Student: How does a nanobody grip a site where greasy methionine, leucine and phenylalanine side chains lie among polar and charged ones?

Tutor: It has to bury nonpolar surface without stranding polar groups away from water or a hydrogen-bond partner. Our target is a bacterial YCII-related domain-containing protein. All the structures and outcomes here are computed, and none is measured.

Student: The target sequence is: MKYFIVEGILKKQEKVDESIMKEHMAYTQKAMDTGLILMSGLKADMSGGIFVIKSESIEKLMEYLSSEPFKVSGIQDYKVIEFSAHYFNQSPSKWFDN

The starting nanobody, our first baseline, is: QVQLVESGGGLAQAGGSLRLSCAASGRTSSIDLSAWFRQPPGKEREFVAAGYRDDDSTYYADSVKGRFTISRDNAKNTVYLQMNSLKPEDTAVYYCAADLKSSRWPFAPFLYWGQGTQVTVSS

This is the structural model for those sequences.
């Protein structure tokens, strides 16, 4: 398993077509339900999301992202940074709750 | 499922204050994140402020920090933007936006938007 930071980059801050929104939600919900995402959130300026995710390879991750409905529709781009996960604190939710 | 209506815009003098309101209706109990954006003349829509319901955390664009405050009245299902020390560059159409906590993926863009209210700041 390899570990990645994924940055979503919105091209515009505007209302998205409801059908594309539903496709995006279903597509991303599937990845969340399989437990591949450790944590996620929004950038402080609301210009896109951040997730910490695992995948078998960068090729598999890029294949997944290239078919994501916001990516396909040109609404959102993704940047990927691979990192080595070697140093850990407590669970993420406990770490952020105090 | 959620409708947002902005009010409170208008004309202000530089150094003055305005308070914008965003009244929500429909399934408002599911709203987790509320935000304000603005679109200056001839420019793209830009982030102004955001607030999360669950932990009351707030975020501001650098250009408005210390001057603008986002707040919420849950009994009235209304989100506010208090704008102090107004500048001519704050002239824009202001939009409120909201996302639901049922989303498990960070949403951007926002799911719901109001129609906007004009703010004009004269020197």
């Amino acid at each position: 398993m390899k570990y990645f930071i994924v940055e979503g980059i919105l091209k515009k801050q505007e209302k998205v077509d409801e059908s594309i929104m539903k496709e995006h939600m279903a597509y991303t919900q599937k990845a969340m339900d399989t437990g591949l995402i450790l944590m996620s959130g929004l950038k402080a300026d609301m210009s896109g999301g951040i997730f910490v995710i695992k995948s078998e390879s960068i090729e598999k991750l890029m294949e997944y992202l290239s078919s994501e409905p916001f990516k396909v529709s040109g609404i959102q781009d993704y940047k990927v940074i691979e990192f080595s996960a070697h140093y850990f604190n407590q669970s993420p939710s406990k770490w952020f709750d105090n | 499922q959620v409708q947002l209506v902005e009010s409170g815009g208008g004309l202000a003098q530089a150094g003055g204050s305005l308070r914008l309101s965003c009244a929500a209706s429909g399934r408002t109990s599911s709203i987790d994140l509320s935000a304000w954006f603005r679109q200056p003349p001839g420019k793209e829509r830009e982030f102004v402020a955001a607030g999360y319901r669950d932990d009351d955390s707030t975020y501001y664009a650098d250009s408005v920090k210390g001057r603008f405050t986002i707040s919420r009245d849950n009994a009235k299902n209304t989100v506010y933007l208090q704008m102090n020390s107004l500048k001519p560059e704050d002239t824009a159409v202001y939009y409120c936006a909201a996302d639901l906590k049922s989303s498990r993926w960070p949403f951007a863009p926002f799911l719901y938007w109001g129609q906007g209210t004009q703010v004009t700041v004269s020197s």

Numbering is sequential along each chain, and every mutation is in the nanobody. Leu33, in CDR1, rests against target Met46. What would you expect Leu33 to Gln to do to binding?

Tutor: Probably weaken it greatly. No reliable pose emerges, perhaps because a polar amide is a poor partner for methionine.

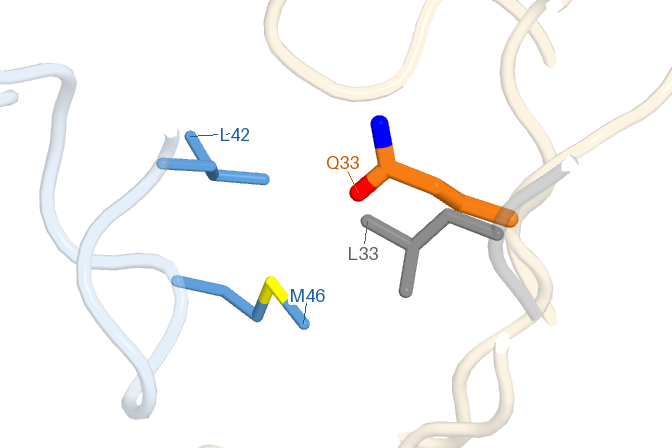
Leu33 to Gln near target Leu42 and Met46, with the old side chain gray, the new one orange and target residues blue. These views use one predicted model apiece and draw its polar contacts as dashes; the text counts only contacts that most of the models share.

Student: Phe110, in CDR3, also touches target Met46. Is Phe110 to Leu predicted to bind better?

Tutor: No, comparably. Leucine only grazes target Met21, but the nanobody's Phe37 picks up Met46, which may compensate.

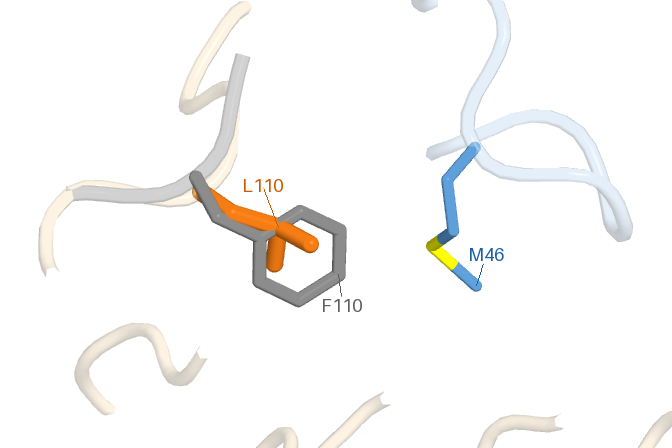
Phe110 to Leu beside target Met46.

Student: Pro106, in CDR3, lies against target Ser40, Gly41, Leu42, Gly49 and Phe51. How would you classify Pro106 to Tyr?

Tutor: Neutral, by prediction. The pose shifts, and the new residue hydrogen-bonds to target His24 and Gln29 and touches Met25. The nanobody's Trp105 loses contacts, so gains and losses may cancel.

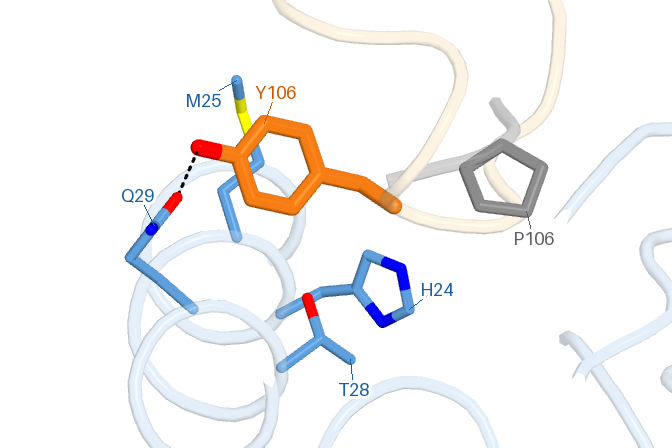
Pro106 to Tyr near target His24, Met25, Thr28 and Gln29, with the old binder overlaid on the new pose.

Student: What should happen if Pro106 to Glu joins Phe110 to Leu, replacing those same contacts?

Tutor: Probably little. Glutamate just brushes target His24, and leucine Met46. Neither original ring seems essential.

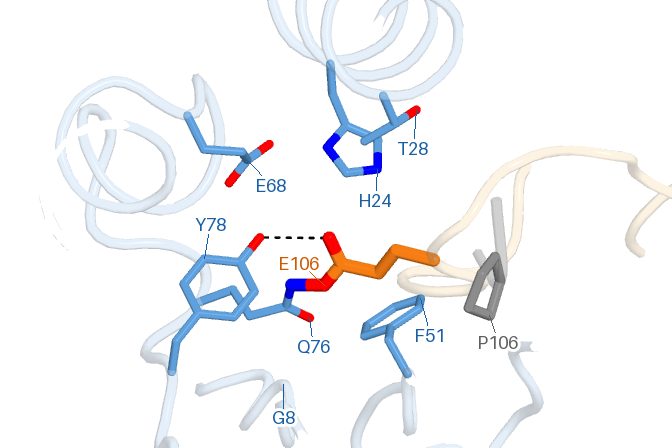
Pro106 to Glu near target His24, Thr28 and Phe51.

Student: Back to Leu33, against target Met46. Does Leu33 to Thr improve predicted binding?

Tutor: No, it is predicted to be far worse, with no dependable pose. Shorter and more polar, threonine probably covers the methionine poorly.

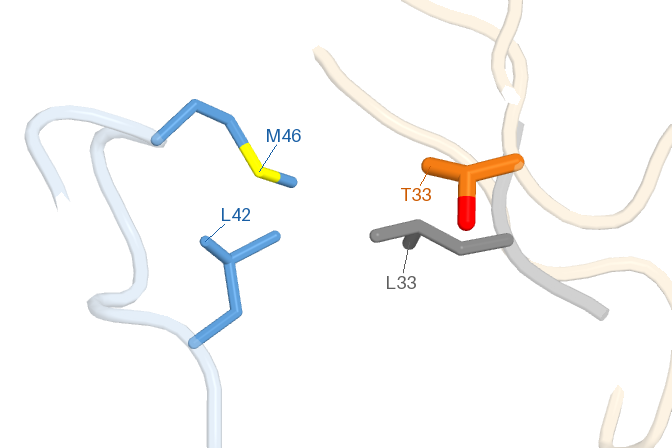
Leu33 to Thr near target Leu42 and Met46.

Student: Pro109, in CDR3, contacts target Leu10, Val16 and Phe70. Which class is Pro109 to Thr?

Tutor: Neutral in the model. Threonine keeps Val16 and Phe70 and trades Leu10 for Met21, apparently an even exchange.

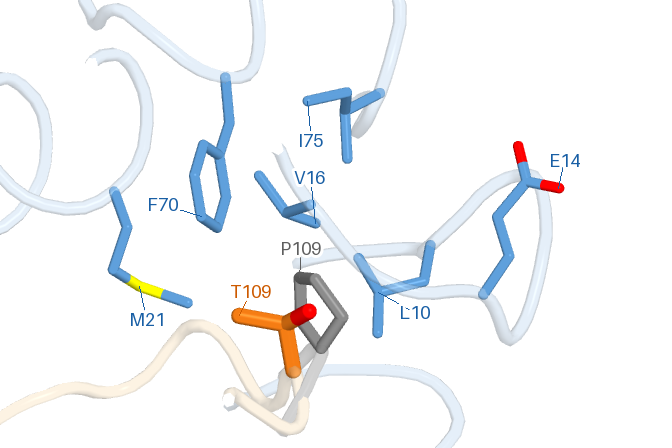
Pro109 to Thr among target Leu10, Val16, Met21 and Phe70.

Student: Ala50, in CDR2, touches target Met46, and Phe107, in CDR3, touches Met21, His24 and Met25. What do you expect from Ala50 to Ile with Phe107 to Lys?

Tutor: Probably much weaker binding, and the model cannot settle on a pose. Isoleucine might crowd Met46, or lysine might bury a charge among methionines; the pair doesn't tell us which.

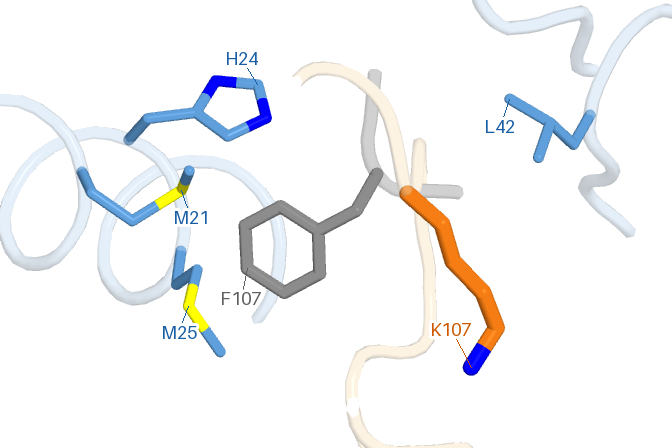
Phe107 to Lys near target Met21, His24 and Met25.

Student: Leu33 meets target Met46, and Tyr59, in CDR2, meets Ala44. Is Leu33 to Phe with Tyr59 to Arg predicted to be better?

Tutor: No, worse, and the pose is uncertain. Either mutation could be responsible, though the results at position 33 all fit a need for leucine's shape as well as its greasiness.

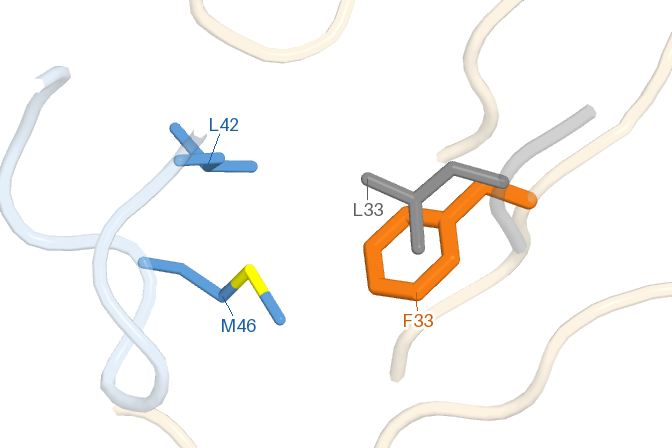
Leu33 to Phe near target Leu42 and Met46.

Student: Ala108, in CDR3, contacts target Leu10 and Gly48, and Pro109 contacts Leu10, Val16 and Phe70. Classify Ala108 to Ser with Pro109 to Gln.

Tutor: Predicted neutral. Serine skims target Leu42, while glutamine lies against Leu10, Met21 and Phe70. This stretch seems to tolerate some polarity.

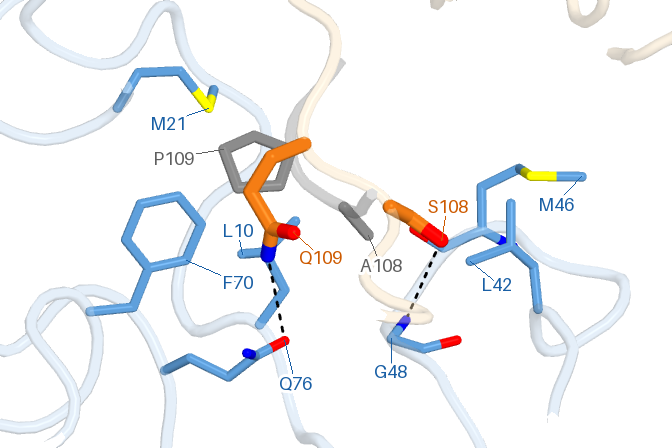
Ala108 to Ser and Pro109 to Gln near target Leu10, Met21, Leu42 and Phe70.

Student: Arg104, in CDR3, leans on target Gln29 and Met32, and Ala50 on Met46. What would Ala50 to Leu with Arg104 to Gln do?

Tutor: Probably weaken binding sharply, leaving no trustworthy pose. Both pairs that enlarge Ala50 fare badly, which suggests crowding, but neither isolates it.

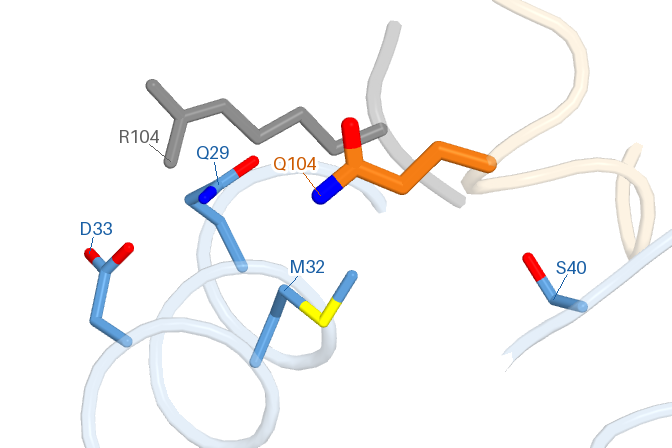
Arg104 to Gln near target Gln29, Met32 and Asp33.

Student: Tyr52, in CDR2, only grazes target Leu42 and Met46. Is Tyr52 to Asn the better predicted binder?

Tutor: No, it is predicted worse, without a clear pose. The light contact may understate how much the ring shields those nonpolar residues.

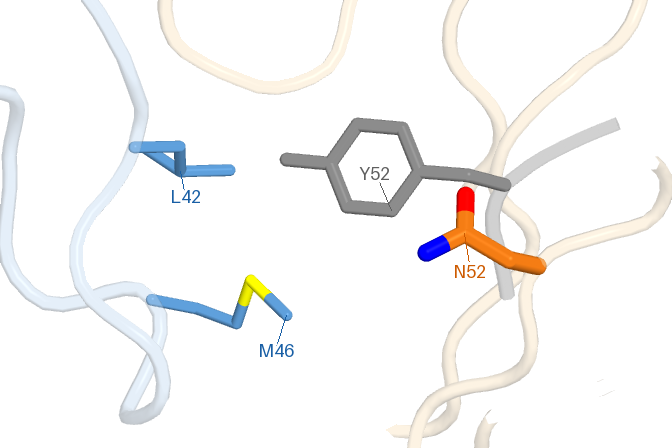
Tyr52 to Asn near target Leu42 and Met46.

Student: And how would you classify Tyr52 to Leu, at that same light contact?

Tutor: Affinity-reducing, the model suggests, again with no firm pose. Nonpolar character alone seems insufficient, so tyrosine's broad ring or its hydroxyl may matter.

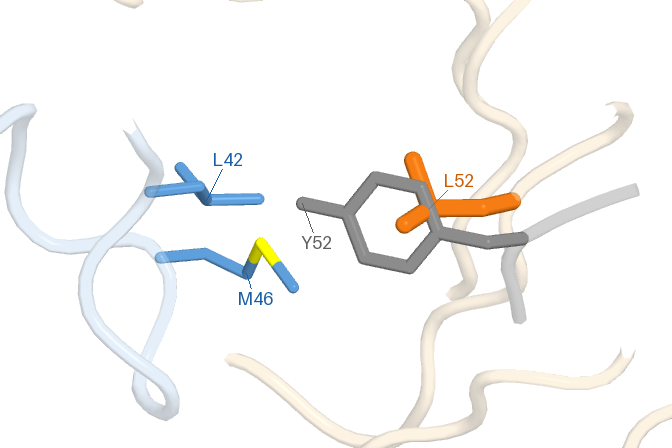
Tyr52 to Leu near target Leu42 and Met46.

Student: Pro106 lies along target Ser40 to Leu42, Gly49 and Phe51, and Phe107 against Met21, His24 and Met25. What about Pro106 to Ser with Phe107 to Pro?

Tutor: Probably no real change. Serine hydrogen-bonds to target His24 and proline settles against Gly49, so the loop appears able to find alternative contacts.

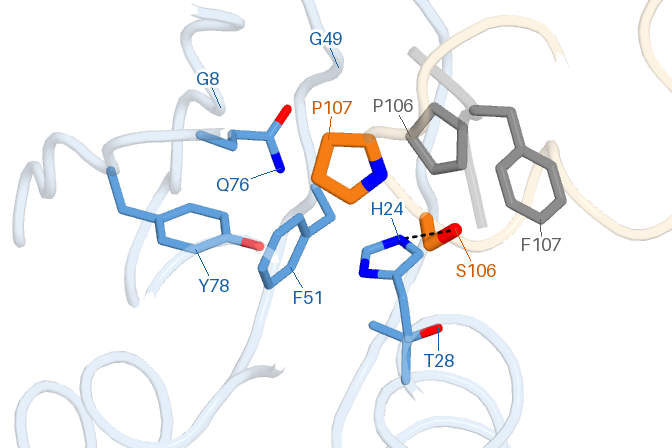
Pro106 to Ser and Phe107 to Pro near target His24, Thr28 and Gly49, with the old binder overlaid on the new pose.

Student: Return to Pro109, against target Leu10, Val16 and Phe70. Is Pro109 to Ala predicted to bind better?

Tutor: Yes, and it becomes the baseline. Alanine keeps only Phe70, while the nanobody's Trp105 gains target Ala31, which hardly explains the improvement. Perhaps a small nonpolar residue lets the loop relax in a way threonine and glutamine don't.

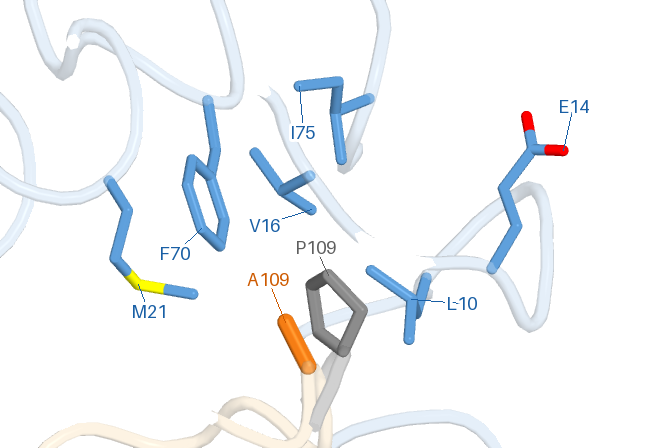
Pro109 to Ala among target Leu10, Val16 and Phe70.

Student: In this baseline, Pro106 touches target Gly49 and Phe51. Classify Pro106 to Ser alone.

Tutor: Predicted neutral, so proline stays. Serine makes only faint contact with target Ser40 to Leu42 and Gly49. Position 106 again looks permissive.

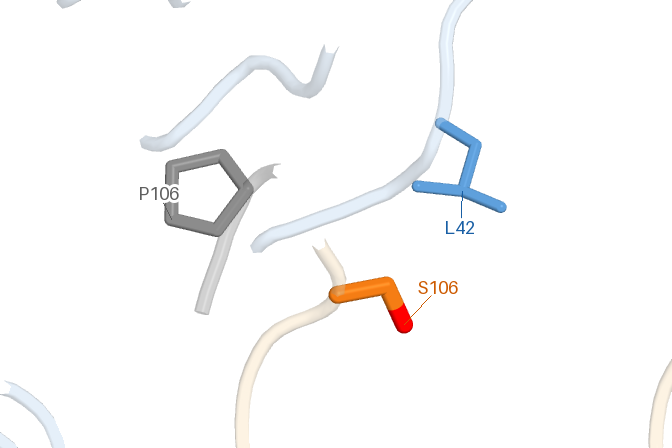
Pro106 to Ser near target Leu42, with the old binder overlaid on the new pose.

Student: Asp99, in CDR3, has no steady target contact, and Phe107 now touches target Met21, His24 and Phe70. What do you expect from Asp99 to Asn with Phe107 to Val?

Tutor: Probably stronger binding, and both enter the baseline. Valine keeps Met21 and Phe70, asparagine makes no lasting contact, and the nanobody's Phe110 gains a backbone-to-backbone hydrogen bond with target Val16. A smaller side chain may seat the loop better, or removing a charge may help; the credit can't be divided.

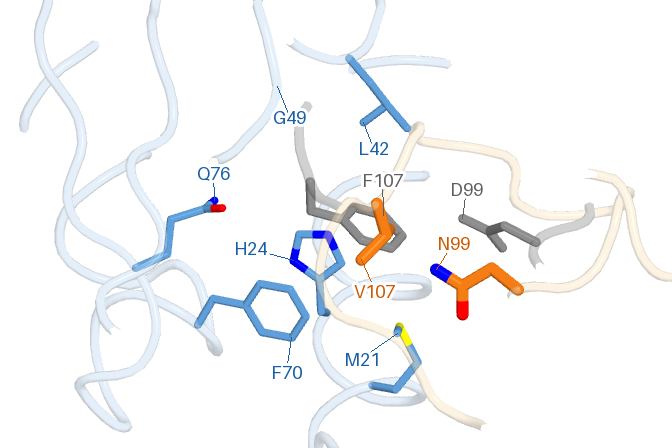
Asp99 to Asn and Phe107 to Val, with target Met21, His24 and Phe70.

Student: Trp105, in CDR3, spreads over target His24, Thr28, Met32, Ile37 and Phe51. Is Trp105 to Arg predicted to be better?

Tutor: Yes, and it is carried forward. Arginine lies along target Met25 and Gln29 and hydrogen-bonds to Thr28, Gln29 and the Met25 backbone. Its long chain and polar tip probably suit this partly polar helix face. The backbone of the nanobody's Leu111 also gains a hydrogen bond to target Lys15.

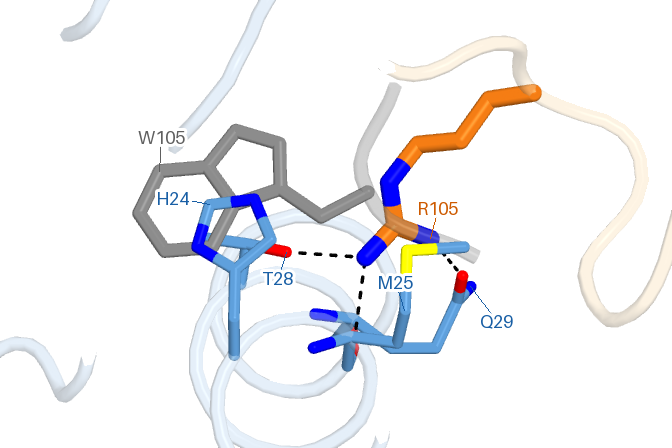
Trp105 to Arg near target Met25, Thr28 and Gln29, with the old binder overlaid on the new pose.

Student: Ser57, in CDR2, has no steady target contact. How would you classify Ser57 to Asn?

Tutor: Neutral, as modelled, so serine stays. Asparagine doesn't engage the target either, although the nanobody's Tyr52 loses its contact with target Met46.

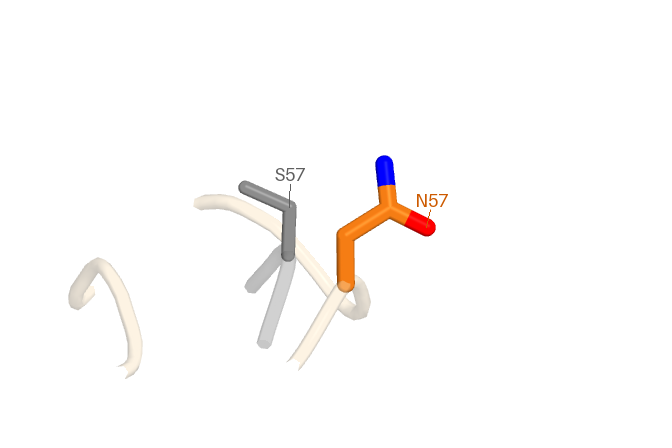
Ser57 to Asn, with no target residue close enough to draw.

Student: Which candidate comes out best overall?

Tutor: The one combining Asp99 to Asn, Trp105 to Arg, Phe107 to Val and Pro109 to Ala. It is predicted to bind far better than the start, with moderate confidence in the interface.

Its sequence is: QVQLVESGGGLAQAGGSLRLSCAASGRTSSIDLSAWFRQPPGKEREFVAAGYRDDDSTYYADSVKGRFTISRDNAKNTVYLQMNSLKPEDTAVYYCAANLKSSRRPVAAFLYWGQGTQVTVSS

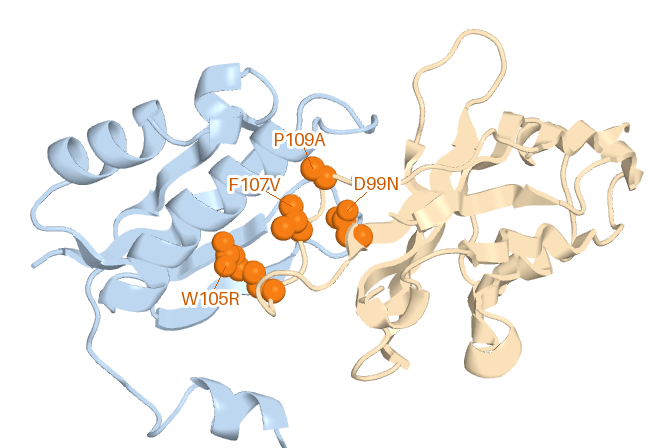
The final complex, with the target pale blue, the binder pale orange and changed side chains as orange spheres.

Student: So what does this target want from a binder?

Tutor: The predictions favor a fitted nonpolar cradle around target Met46, including the nanobody's Leu33, Phe47, Ala50 and Tyr52. In CDR3, they favor compact nonpolar side chains at 107 and 109 against target Met21, Val16 and Phe70, and arginine at 105 to hydrogen-bond with Thr28 and Gln29. The backbone at 110 and 111 bonds to target Val16 and Lys15, while framework Phe37 and Trp113 cover Gln13. Positions 57, 106 and 110 tolerate the replacements tried.

They argue against polar residues at 33 and against replacing Tyr52 with something smaller. Bulk at 50, phenylalanine at 33, arginine at 59, glutamine at 104 and lysine at 107 also look risky, though each appears only in a pair.